Designing a nanobody against a cadherin domain of human Fat 4

The surface this nanobody covers lies on a cadherin domain of human Protocadherin Fat 4. It is a stretch of neighbouring beta strands and an adjoining loop, where greasy side chains sit among polar and charged ones. The structures and binding outcomes here are all predictions, with no measured affinities behind them.

The target: PPGDIFKSIVENIPIGTSVISVTAHDPDADINGQLSYTIIQQMPRGNHFTIDEVKGTIYTNAEIDREFANLFELTVKANDQAVPIETRRYALKNVTILVTDLNDNVPMF

The starting nanobody: QVQLQESGGGSVQAGGSLRLSCVASGSFTRILGADWYRQAPGKQRELVAGIYFLGGTNYGDFVKGRFTISRDNAKNTVYLQMDSLKPEDTAVYYCAAGFLDDDDDGYDYWGHGTQVTVSS

Residues are numbered sequentially along each chain, without an antibody numbering scheme. At the start, the target's loop residue Arg45 forms salt bridges with the binder's Asp35 and Asp108. Tyr52 in the binder's CDR2 lies against the target's Met43, Leu71 and Glu73, while CDR3 reaches the target's Ile40, Lys77 and Tyr90. Each round makes one mutation in the binder and compares it with the best design so far.

Round 1. Is D101E predicted to impair binding? Result: No, predicted binding is left intact. Asp101 in CDR3 only grazes the target's Lys77, and the longer glutamate finds no lasting partner. The charge is conserved and the position is peripheral, which probably explains why little changes beyond some packing elsewhere. The starting design stays.

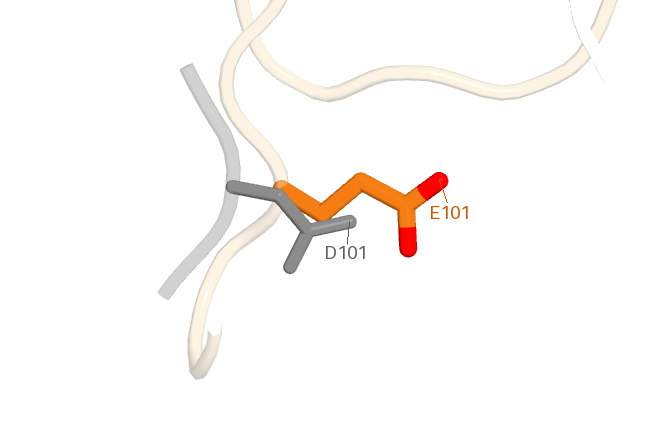
D101E in close-up, with the old side chain gray and the new one orange; target residues, blue in these views, are too distant to be drawn here. Only one of the repeated predictions is pictured each time, with dashes for its possible hydrogen bonds; the text goes by what most predictions agree on, which may be fewer bonds.

Round 2. Would D103L strengthen the modelled grip? Result: No, it is predicted to weaken it. Asp103 in CDR3 has no steady contact with the target, yet the leucine variant cannot be placed with confidence. The contacts don't explain this, though aspartate may help shape the loop. Asp103 stays.

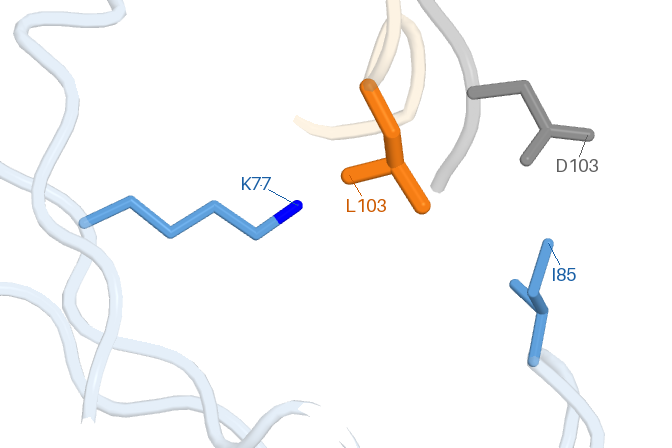
D103L laid onto the earlier design's pose, with the target's Lys77 and Ile85.

Round 3. If the G106R variant were made, would it be expected to lose grip? Result: No, its predicted grip stays about the same. Gly106 in CDR3 brushes the target's Ile40. Arginine makes no lasting contact, although the binder's neighbouring Tyr107 now rests on Ile40. The long, charged side chain seems to find nothing useful here, and it is not kept.

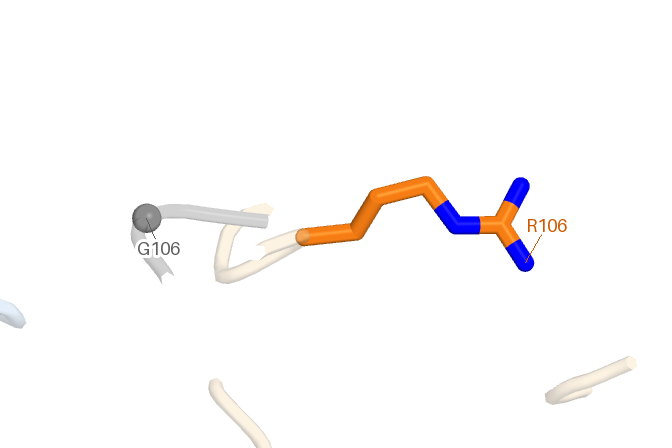
G106R, with the old binder laid onto the new pose and no target residue near enough to draw.

Round 4. How does G98F look for binding? Result: Promising, as predicted binding improves. Gly98 in CDR3 only skims the target's Gln41 and Arg45, whereas phenylalanine packs against both and against Met43. The ring plausibly fills space that glycine leaves empty. The pose also shifts, bringing hydrogen bonds from the binder's Asn58, Asp103 and Asp104 to the target's Leu71, Lys77 and Tyr90, respectively, while CDR1 gives up some contacts. G98F is carried forward.

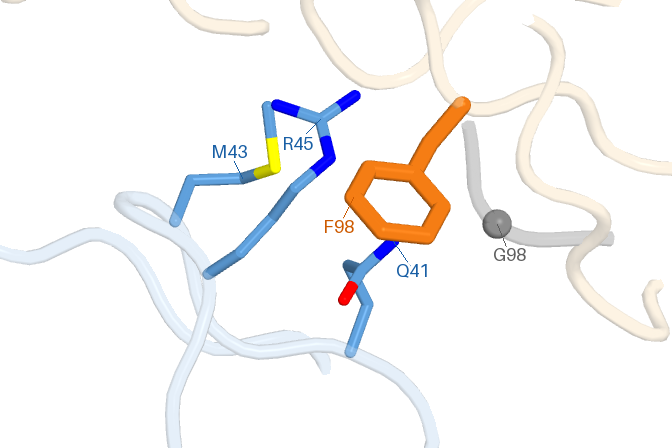
G98F beside the target's Gln41, Met43 and Arg45.

Round 5. Does D108L impair binding in the model? Result: Yes, predicted binding is badly impaired. Asp108 in CDR3 lies against the target's Arg45 and forms a salt bridge with it. Leucine is similar in size but cannot pair with a positive charge, the likely reason that no reliable pose emerges. Asp108 stays.

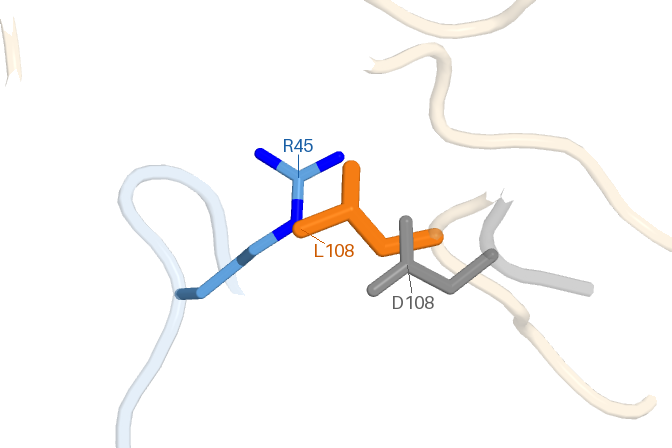
D108L laid onto the earlier design's pose, next to the target's Arg45.

Round 6. Would T57S be expected to strengthen the grip? Result: No, predicted binding stays roughly where it was. Thr57 in CDR2 makes only glancing contact with the target's Asn70 and Leu71, and serine still brushes Leu71. The missing methyl group apparently contributes little. Thr57 is retained.

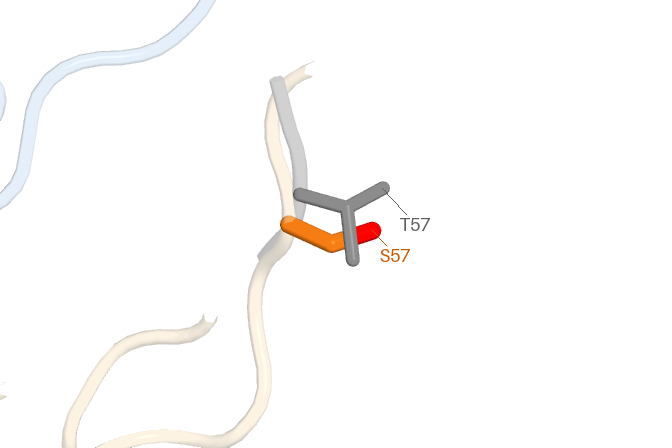
T57S, with no target residue close enough to appear.

Round 7. If the D35P variant were made, would it lose grip in the model? Result: Yes, its predicted grip loosens sharply. Asp35, at the end of CDR1, forms a salt bridge with the target's Arg45, and with proline there is no dependable pose. Proline removes the charge and also constrains the backbone, so either effect could be responsible. Asp35 stays.

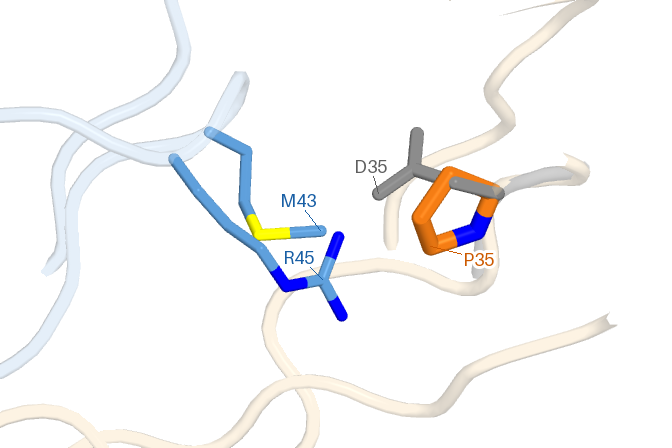
D35P laid onto the earlier design's pose, near the target's Met43 and Arg45.

Round 8. How does D104R look for binding? Result: Poor, with predicted binding deteriorating steeply. Asp104 in CDR3 hydrogen-bonds to the target's Tyr90 and packs against Tyr90 and Leu92. The arginine variant has no confident placement. A long, positive side chain may be hard to fit here, especially near the target's Lys77. The mutation is dropped.

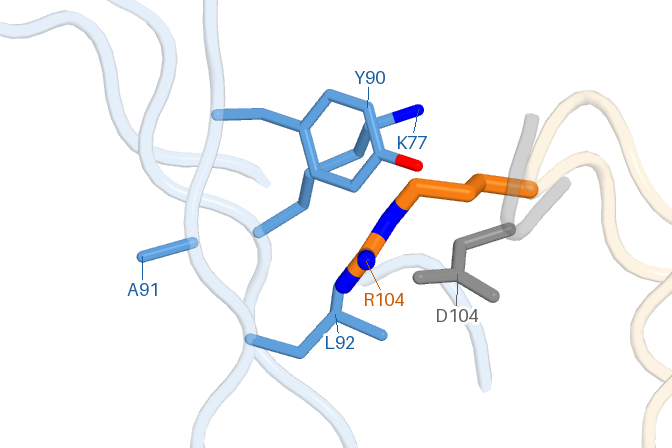
D104R laid onto the earlier design's pose, with the target's Lys77, Tyr90, Ala91 and Leu92.

Round 9. Is N58E predicted to impair binding? Result: Yes, modelled binding is severely impaired. Asn58 in CDR2 rests on the target's Ala69 and hydrogen-bonds to the backbone of Asn70 and Leu71. Glutamate leaves the pose uncertain. It is longer and lacks the amide's hydrogen-bond donor, so it probably cannot meet that backbone in the same way. Asn58 stays.

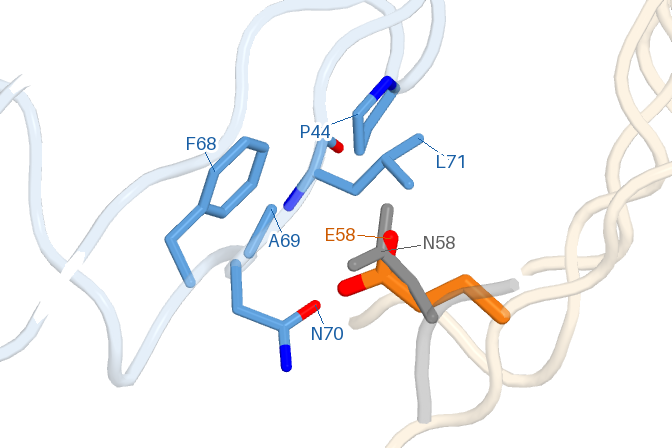
N58E with the target's Pro44, Phe68, Ala69, Asn70 and Leu71.

Round 10. Would D104G strengthen the modelled grip? Result: Yes, it strengthens predicted binding. Aspartate's side-chain contacts with the target's Tyr90 and Leu92 disappear, but the backbone of Gly104 hydrogen-bonds to Lys77 and Tyr90. The binder's Leu100 also settles onto Leu92. Having no side chain may let the loop bend and bring its backbone closer. D104G joins G98F in the best design so far.

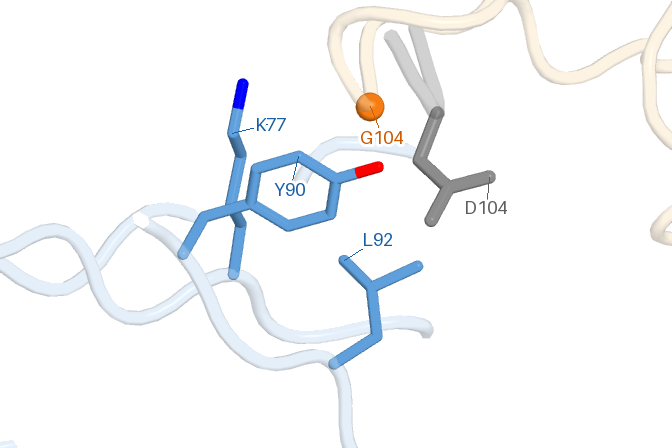
D104G beside the target's Lys77, Tyr90 and Leu92.

Round 11. If the N58T variant were made, would it be expected to lose grip? Result: Yes, its predicted grip loosens greatly. Asn58 packs on the target's Ala69 and Leu71 and bonds to the backbone of Asn70 and Leu71, while threonine holds none of these contacts. The binder's Gly104 also loses its bond to Tyr90, and CDR1 gains contacts that evidently fail to compensate. Though polar, threonine may be too short. Asn58 stays.

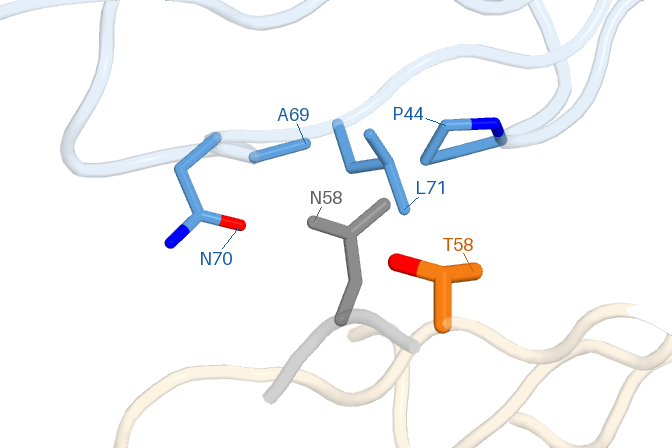
N58T with the target's Pro44, Ala69, Asn70 and Leu71.

Round 12. How does L54Y look for binding? Result: Poor, as predicted binding falls a long way. Leu54 in CDR2 packs against the target's Asp4, Glu73 and Asn94, and its backbone bonds to Glu73. Tyrosine keeps Asn94 but otherwise lies against Pro1, Pro2 and Lys93. The binder's Phe53 and Asn58 lose hydrogen bonds to Glu73 and Asn70, respectively, suggesting that the bulky ring displaces CDR2. Leu54 stays.

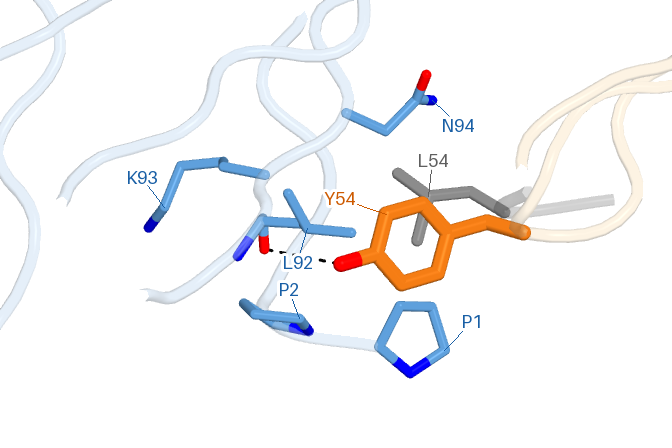
L54Y, with the old binder laid onto the new pose, among the target's Pro1, Pro2, Leu92, Lys93 and Asn94.

Round 13. Does F98L impair binding in the model? Result: Yes, predicted binding suffers heavily. Phe98 sits against the target's Gln41 and Met43, and the leucine variant yields no trustworthy pose. Since glycine also does worse than phenylalanine, the site seems to need a broad, flat ring, which a smaller greasy side chain cannot replace. Phe98 stays.

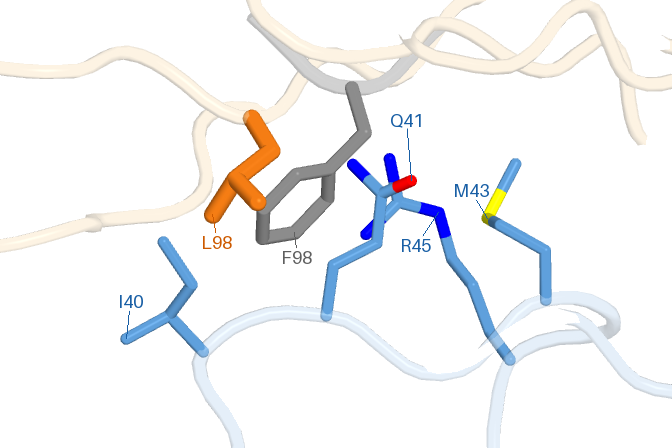
F98L beside the target's Ile40, Gln41, Met43 and Arg45.

Round 14. Would G104S be expected to strengthen the grip? Result: No, it greatly weakens the predicted grip. Serine packs against the target's Lys77 and Tyr90 and hydrogen-bonds to Tyr90, but glycine's backbone bonds to them are gone. The binder's Leu100 leaves Leu92, and Asn58 loses Ala69 and Asn70. With aspartate, arginine and serine all trailing glycine, backbone freedom looks more valuable here than a side chain. Gly104 stays.

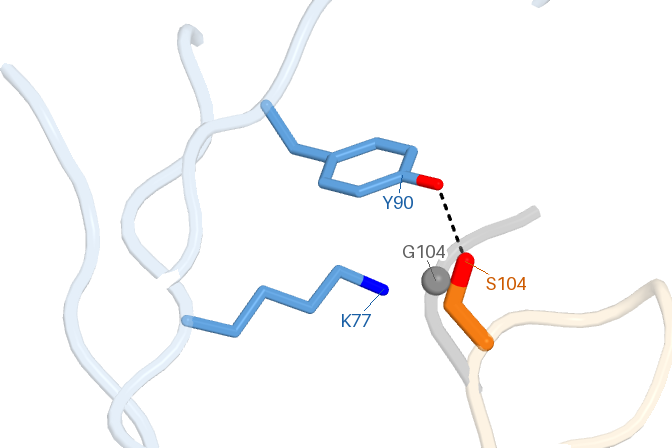
G104S next to the target's Lys77 and Tyr90.

Round 15. If the N58V variant were made, would it lose grip in the model? Result: Yes, its predicted grip becomes much looser. Valine still touches the target's Ala69, but it cannot make asparagine's hydrogen bonds to the backbone of Asn70 and Leu71. The binder's Leu100 also slips off Leu92. Taken with glutamate and threonine, this suggests that both the reach and the amide of asparagine matter. Asn58 stays.

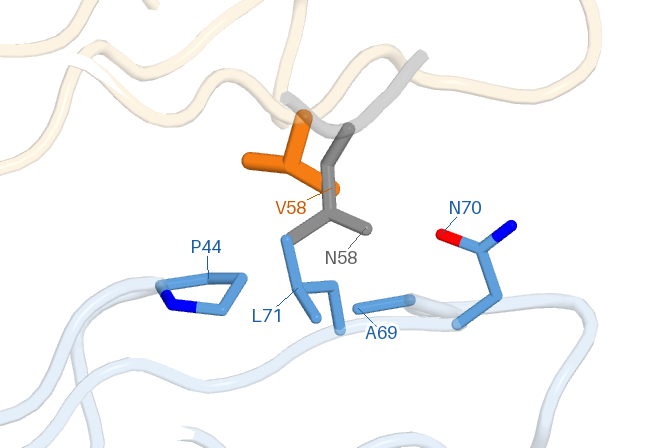
N58V with the target's Pro44, Ala69, Asn70 and Leu71.

Round 16. How does G106A look for binding? Result: Promising, with better predicted binding. In the best design so far, Gly106 has no steady contact with the target, whereas alanine packs against Ile40 and Gln41. A methyl group appears to suit this shallow spot, which arginine did not engage in round 3, albeit in the starting design. G106A is carried forward.

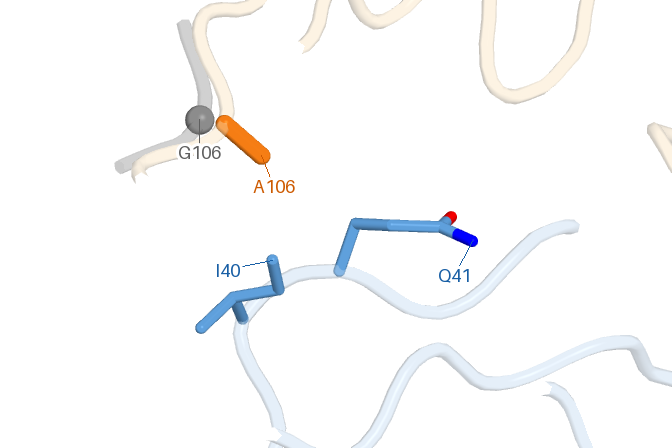
G106A beside the target's Ile40 and Gln41.

Round 17. Is T57M predicted to impair binding? Result: No, modelled binding is left intact. Methionine, like threonine, only grazes the target's Leu71. Neither shrinking nor lengthening this CDR2 side chain makes much difference, so it probably points away from the interface. Thr57 is retained.

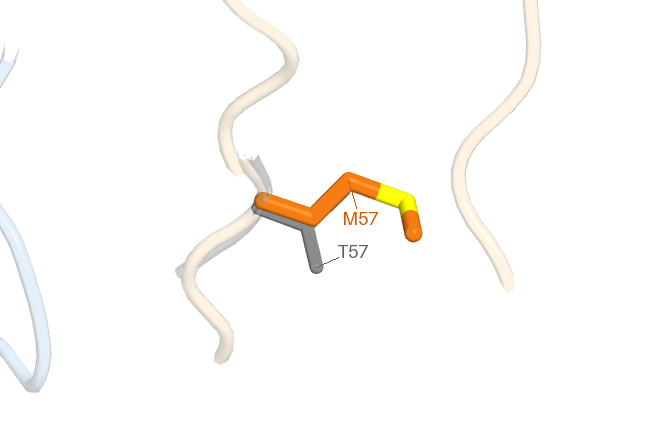
T57M, with no target residue near enough to be shown.

The best design overall carries G98F, D104G and G106A, all in CDR3. It is predicted to bind far better than the starting nanobody, and its interface is modelled with confidence.

Its sequence: QVQLQESGGGSVQAGGSLRLSCVASGSFTRILGADWYRQAPGKQRELVAGIYFLGGTNYGDFVKGRFTISRDNAKNTVYLQMDSLKPEDTAVYYCAAFFLDDDGDAYDYWGHGTQVTVSS

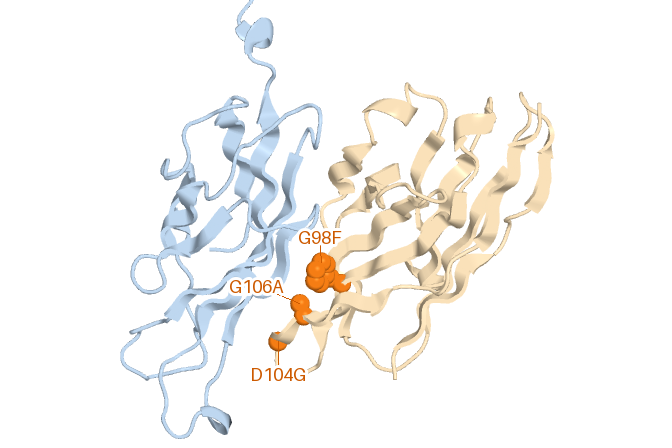
The whole final complex, with the target pale blue, the binder pale orange and the side chains that differ from the start as orange spheres.

So what does this target want from a binder? Around its Arg45, the predictions favor aspartates at binder positions 35 and 108, with an aromatic ring at 98 that also covers Gln41 and Met43. Beside the target's Ile40 and Gln41, they favor a small alanine at 106. At its Lys77 and Tyr90, they favor a CDR3 that bonds through its backbone, with glycine at 104. In CDR2, they favor asparagine at 58 for the target's Asn70 and Leu71 backbone, and leucine at 54 against Glu73 and Asn94.

The same predictions argue against removing the acids that pair with Arg45, shrinking Phe98, putting a side chain at 104, swapping Asn58, or enlarging Leu54 to tyrosine. Leucine at 103 is also disfavored, even though the aspartate it replaced had no steady contact at that stage. Binder positions 57 and 101 tolerate the changes tried, but offer no predicted gain.